The target was a winged helix-turn-helix transcriptional regulator from Cohaesibacter.

Target sequence: MSNVDKVMSALSKRVRRDVMRLLADGGEHRLFELMDKLDIPQSNMSRHLKKLKLAGLVQDERDGQSVRFRISSALGKKEVTFLKAVLALSENHSGGKE

Starting nanobody, numbered sequentially along the chain: EVQLVESGGGLVQAGDSLRLSCTASGRTSPSDWMAWFRQAPGKEREFVSVINLFWGTTDYADSVRGRFSISADSAKNTVYLQMNSLKPEDTAVYYCAVARRGSSRGPPSPSYYDHWGQGTQVTVSS

Predicted starting complex, target first:
């Protein structure tokens, strides 16, 4: 699967776009912070974060016994521009979870 | 691992403009916040301005709003502070800071920032 296909697949779900928005707005987050803000159980959140990491959108850093997540520093200008557009298009959703 | 270098300070007269630059060495993330703080003689370090690198949204201390403008050039890993209509009370050492982890106190708080530059002096004479 090409990198663009992985990115498209990763961003196809609202919950993963919501994760990216939290990271874009507030920097690094711990797993529990993301779980709490999006009301998603740990196993579901871990699966979503793994898909985002495999697409190259998210990176993690270990902080003692916890992990912090952030938007990947390896993203180029084109990927950042695309991500901004995707997140802007999804801003008009009524509240709700998936 | 992130190092910040400020430049562009100097001695100017009231009413003049200056443009400060802060260049980050090492890797920053699109999710980072970058800010300017300043410290005048005998005073505590105070918030001046901040920019979110992903969205480009900005905020300013009331004392500089309308006179100062923060911007970023991601291609150069550089944040700018355009300071117009300078006053003697703007005299201070200006520090660049970056937040990778943040804190519960939010971007105007110095504790929000993980890394700081060494500062550049701005002196405004009347």

All structures and binding outcomes were computed, and none was measured.

Carrying W55S/R101S/R105D, the nanobody was predicted to bind far worse than the starting design, the first reference. Its CDR2 residue W55 had covered target A24 and L87 and hydrogen-bonded to D25. In CDR3, R101 had rested against target R68 despite their like charges, while R105 had no steady partner. The variant could not be placed reliably, and no single mutation could be blamed.

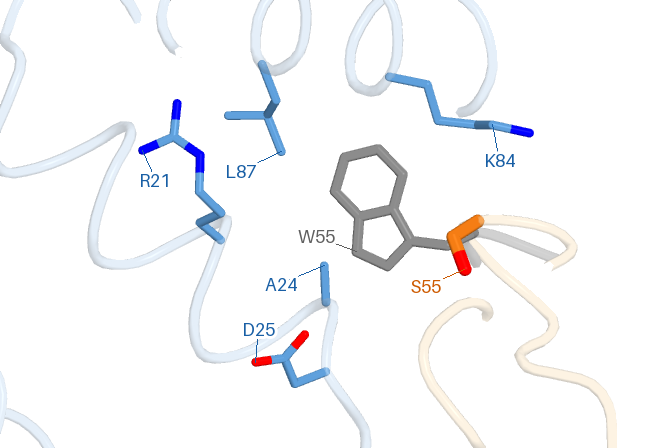
W55S is shown near target A24, D25 and L87, with the old side chain gray, the new one orange and target residues blue. These views use one predicted model apiece and draw its polar contacts as dashes; the description keeps to bonds found in a majority of the models.

When P107L was introduced, predicted binding improved, and this variant became the reference. Neither side chain at this CDR3 position touched the target steadily, suggesting an indirect effect. Binder R100 gained packing against target E28 and binder R101 a salt bridge to target E33, while binder W33 lost its hydrogen bond to the target's D25 backbone.

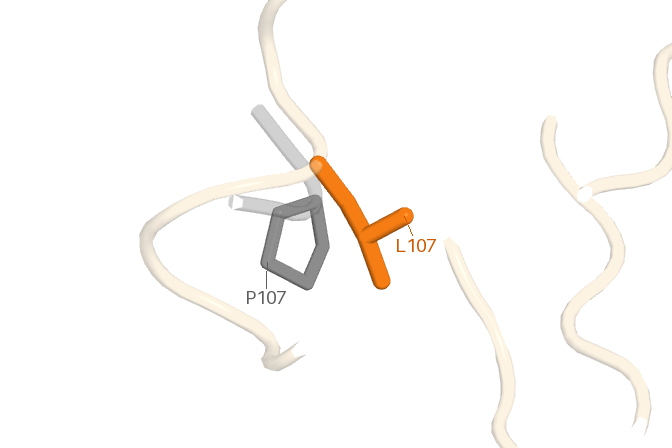
P107L is shown with no target residue close enough to draw.

S31W/D32W/R100E was a large predicted loss for binding. In CDR1, S31 had lain against target G27 and I71, and D32 had paired with target R70. In CDR3, R100 had formed a salt bridge with target E61. No reliable complex emerged, perhaps because the mutations removed both charge pairs while adding bulky rings.

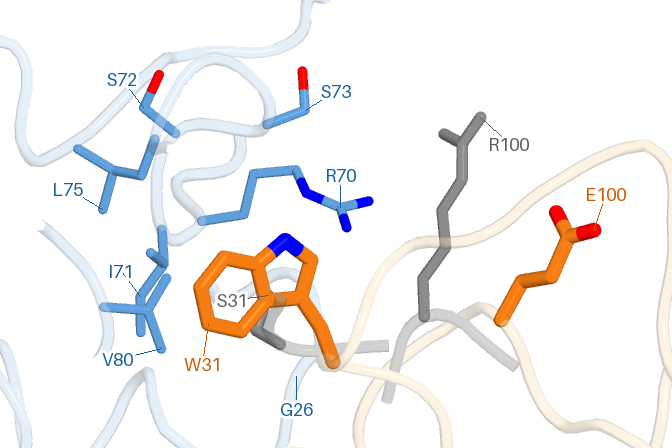
R100E and S31W are shown with target G26, R70, I71 and V80.

For the S29F/D32Y/W33N variant, predicted affinity rose, making it the reference. The binder shifted as these CDR1 contacts changed. Position 29 exchanged a hydrogen bond to the target's I71 backbone for one from its own backbone to target R70. Y32 replaced the salt bridge with packing against target G27, E28 and R70 and hydrogen bonds to the latter two, as tyrosine's ring and hydroxyl allow. N33 bonded to the backbone of target D25, a residue the tryptophan had only grazed. This round could not apportion the credit.

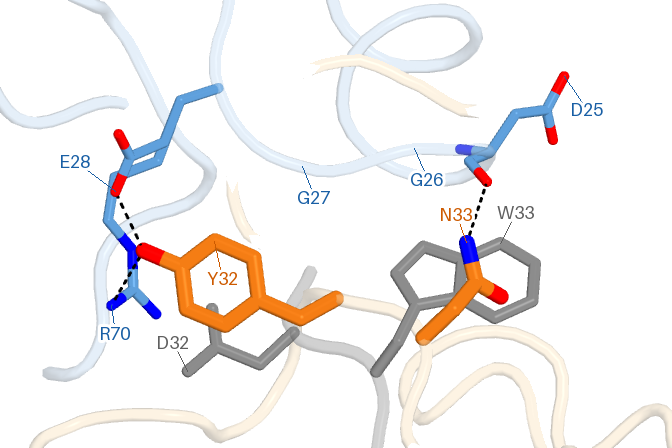
D32Y and W33N are shown with target D25, G27, E28 and R70.

Grafting P30I/Y32R/F54K onto the reference greatly loosened its predicted grip. Binder P30 had rested on target I71 and V80, and F54 in CDR2 had nestled among target A24, I71, V80, L83, K84 and L87. No dependable pose remained. Lysine in that largely nonpolar patch and arginine beside target R70 were both plausible liabilities.

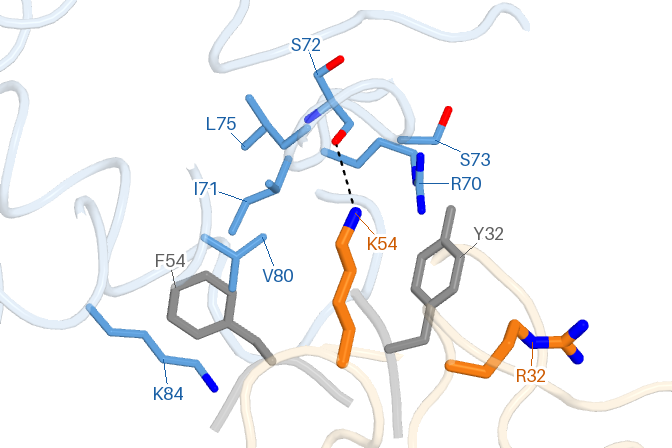
F54K and Y32R are shown with target R70, I71, V80 and K84.

The next mutation modeled, R100H, appeared to impair binding. The arginine had formed salt bridges with target E28 and E61 and a backbone hydrogen bond with E28. Histidine, shorter and mostly neutral, only brushed target G26. The binder shifted, and its P30 left target I71 and V80.

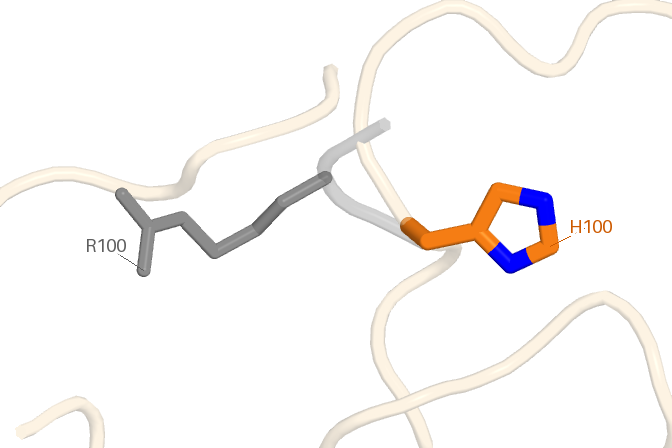
R100H is shown with the old binder laid onto the new pose and no target residue in drawing range.

With N33P, the binder was expected to bind far worse than the reference. The asparagine had hydrogen-bonded to the target's D25 backbone. Proline cannot donate such a bond and restricts loop shape, either of which might explain why no convincing complex was found.

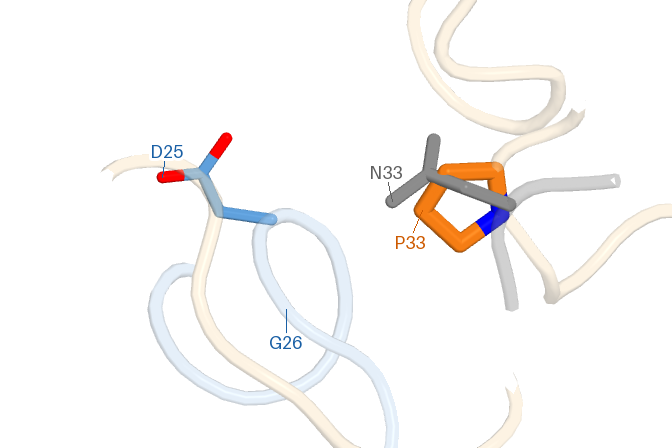
N33P is shown beside target D25 and G26.

When F29W/P30D/S31G was introduced, predicted binding declined sharply. Binder F29 had held target R70 through its backbone, P30 had covered target I71 and V80, and S31 had made only glancing contacts. The new pose was uncertain. Aspartate probably suited those nonpolar partners poorly, although its effect was not isolated.

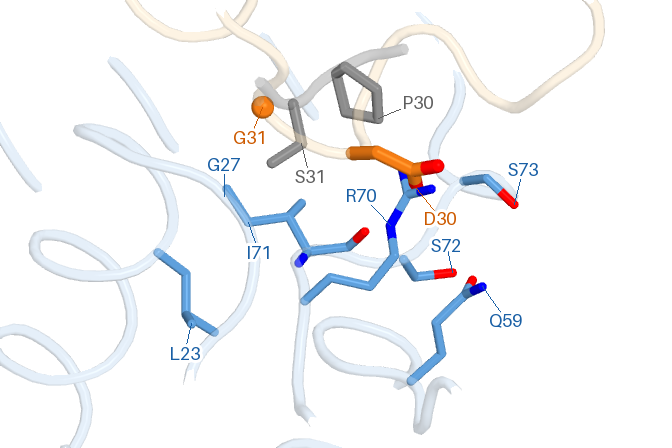
P30D and S31G are laid onto the reference pose near target G27, R70 and I71.

R100K was a predicted loss for binding. Lysine kept the positive charge but lost the salt bridges to target E28 and E61, merely skimming G26 as histidine had. Charge alone therefore seemed insufficient, and arginine's reach and forked, hydrogen-bonding tip probably mattered.

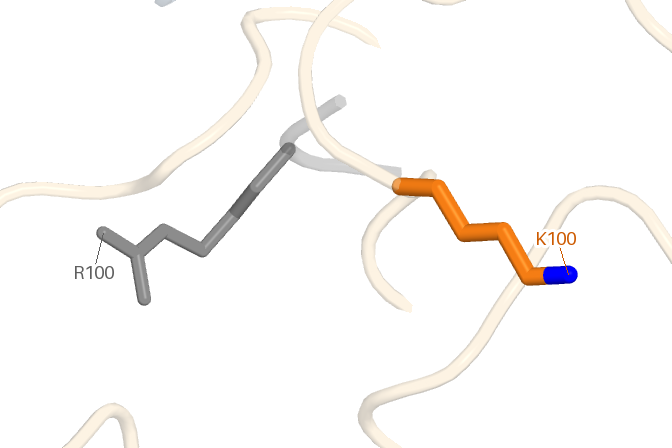
R100K is shown with the old binder superposed on the new pose and no target residue near enough to draw.

For the R27T variant, computed affinity fell steeply. This CDR1 arginine had formed a salt bridge with target E61, leaned on S73 and bonded through its backbone to R70. The short, neutral threonine kept no steady contact. Binder P30 also lost its packing, suggesting that the arginine helped anchor the loop.

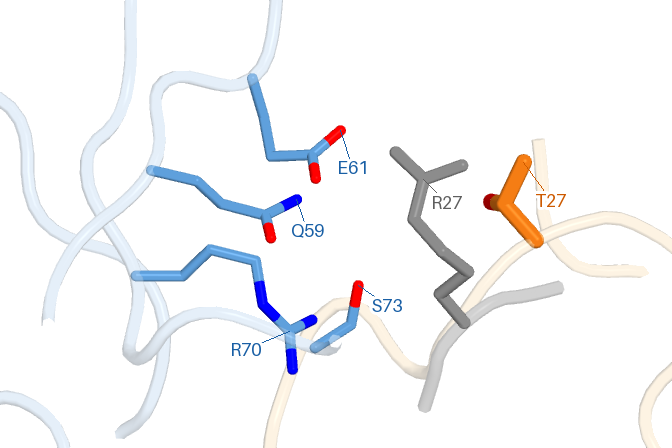
R27T is shown with target Q59, E61, R70 and S73.

Adding S31G/N33S/G102H to the reference loosened its modeled grip. Binder G31 and, in CDR3, H102 turned faint contacts into backbone hydrogen bonds with target G27 and G26, respectively. However, S33 lost the bond to target D25, and binder R27 and F29 lost theirs to target R70. The new contacts apparently did not repay these losses.

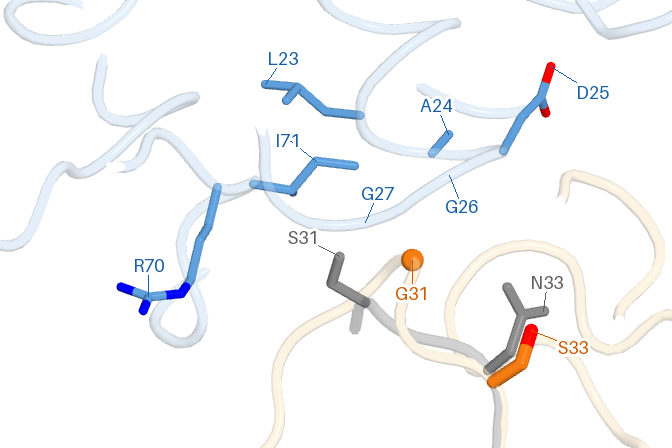
S31G and N33S are shown with target D25, G26, G27 and R70.

Modeling F54Q indicated severely impaired binding. The phenylalanine had filled the patch around target A24, I71, V80, L83 and L87, and with glutamine no trustworthy pose was found. As a lone mutation, this suggested that a polar amide could not replace the nonpolar ring.

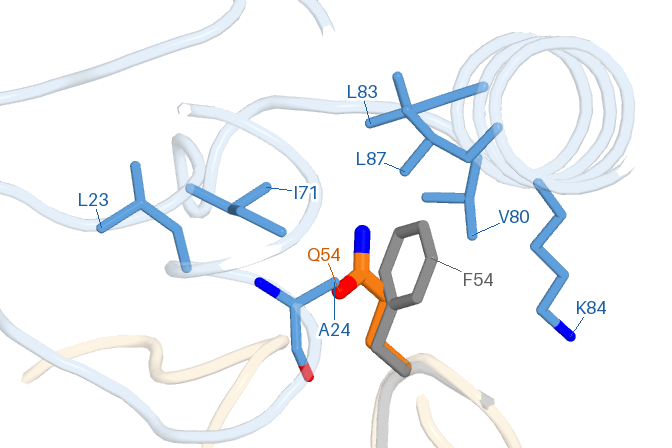
F54Q is laid onto the reference pose among target A24, I71, V80, L83, K84 and L87.

Carrying F29Y/P30A/S103A, the binder was predicted to bind far worse. In a shifted pose, Y29 lay against target E61 instead of bonding to R70, and A30 only grazed target R70, abandoning I71 and V80. Position 103 in CDR3 made little contact before or after. The CDR1 mutations seemed the likelier causes, but none was tested alone.

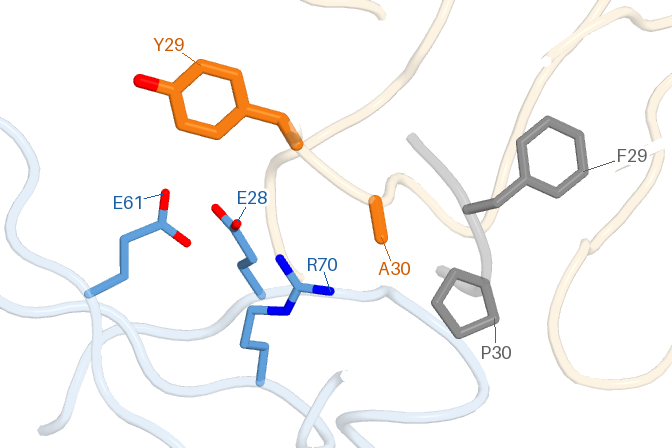
P30A and F29Y are shown near target E28, E61 and R70, with the old binder laid onto the new pose.

When F29S restored the starting residue, predicted binding dropped markedly. Serine touched target R70 and regained its bond to the I71 backbone, but binder positions 27, 29 and 32 lost their hydrogen bonds to target R70. Phenylalanine thus mattered in this background. Its own contact, made through the backbone, did not explain why, though the ring may have shaped the loop.

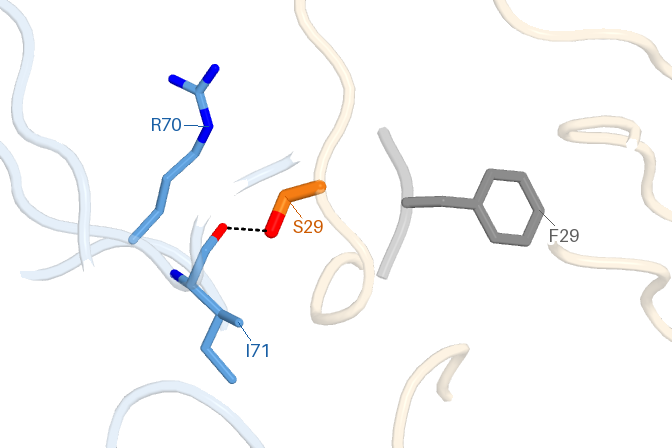
F29S is shown beside target R70 and I71.

S31D/Y32D/F54H was a heavy loss for predicted binding. Binder S31 had made little contact, but Y32 and F54 had both been closely packed, and the variant had no credible pose. New acids near target E28 and a smaller, polar ring in the nonpolar patch could each have contributed.

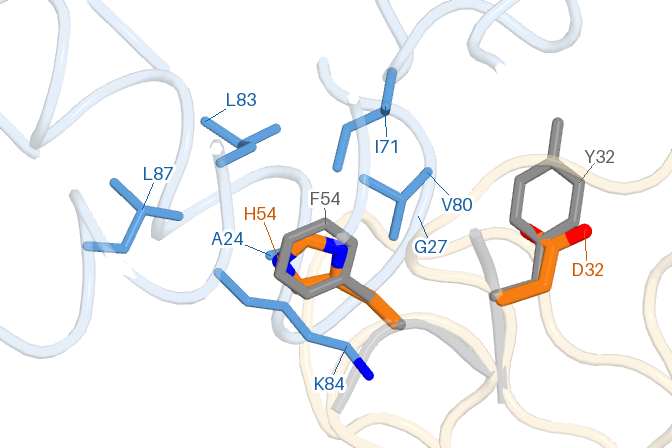
F54H and Y32D are laid onto the reference pose near target A24, G27, I71 and L87.

For the Y32I variant, expected affinity fell far below that of the reference. Isoleucine still touched target G27 but lost tyrosine's packing and hydrogen bonds with E28 and R70. Nonpolar bulk alone seemed a poor match for this charged pair.

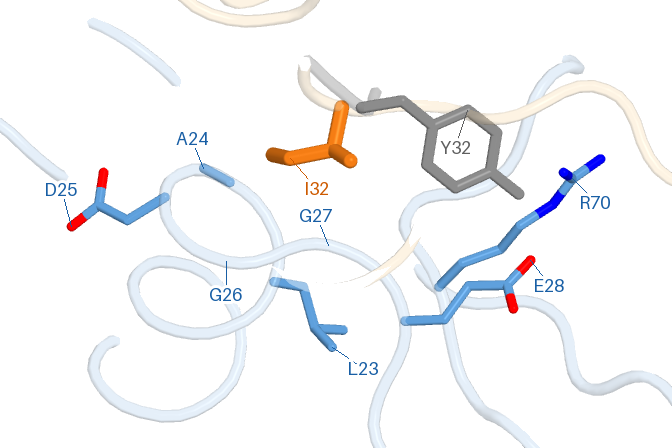
Y32I is shown with target G27, E28 and R70.

Grafting P30D/Y32S/F54Y onto the reference greatly weakened its predicted hold. Binder P30 and F54 had shared target I71 and V80, while Y32 had spanned target E28 and R70. With all three replaced and no reliable pose, the round could not show whether tyrosine alone was tolerable at position 54.

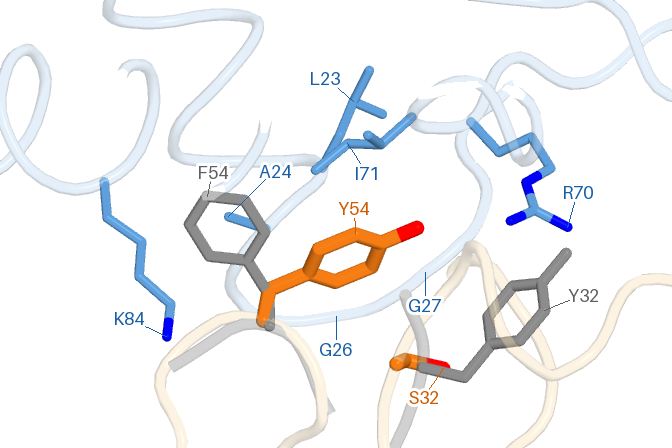
F54Y and Y32S are laid onto the reference pose near target A24, G27, R70 and K84.

When modeled, N52D appeared to impair binding greatly. This CDR2 asparagine had hydrogen-bonded to the backbone of target A24 and D25, whereas aspartate found no steady partner. The binder shifted, bringing its F29 against target G76 and K77. Losing an amide donor and placing a negative charge near target D25 were likely causes.

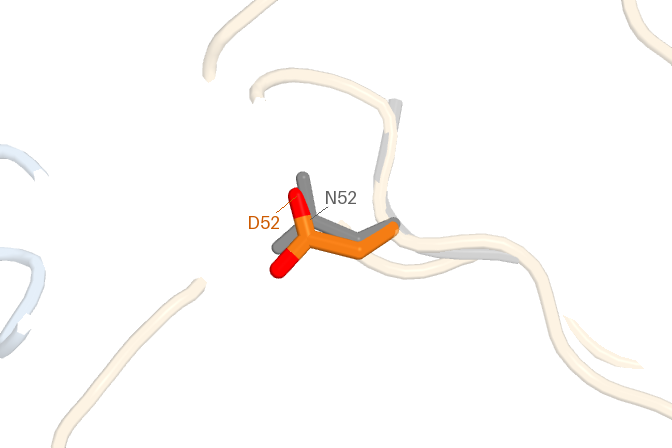
N52D is shown with the old binder laid onto the new pose and no target residue close enough to appear.

The best design overall came from the fourth round. It carried S29F/D32Y/W33N/P107L, had a confidently modeled interface and was predicted to bind far better than the start.

Final sequence: EVQLVESGGGLVQAGDSLRLSCTASGRTFPSYNMAWFRQAPGKEREFVSVINLFWGTTDYADSVRGRFSISADSAKNTVYLQMNSLKPEDTAVYYCAVARRGSSRGLPSPSYYDHWGQGTQVTVSS

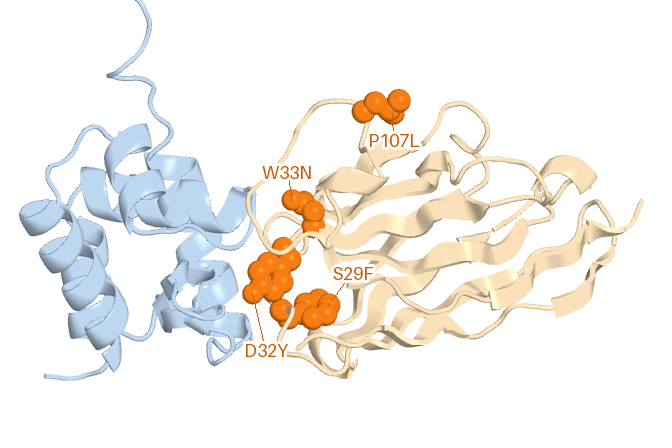
The final complex is shown with the target pale blue, the binder pale orange and side chains differing from the start as orange spheres.

The predictions favored a binder that matched three neighboring surfaces. The target's nonpolar patch, formed by A24, I71, V80, L83 and L87, suited hydrophobic rings, most clearly binder F54, flanked by P30 and W55. The target backbone at A24 and D25 suited the neutral amides of binder N52 and N33. The charged cluster of target E28, E61 and R70 suited arginines at binder positions 27 and 100 and tyrosine at 32, with binder R101 pairing with target D63 nearby. Binder F29 and L107 were also favored, apparently for indirect reasons. The predictions argued against polar replacements for F54, an acid at 52, proline at 33, removal of the rings at 29 or 32, and shorter substitutes for R27 or R100, even lysine at 100.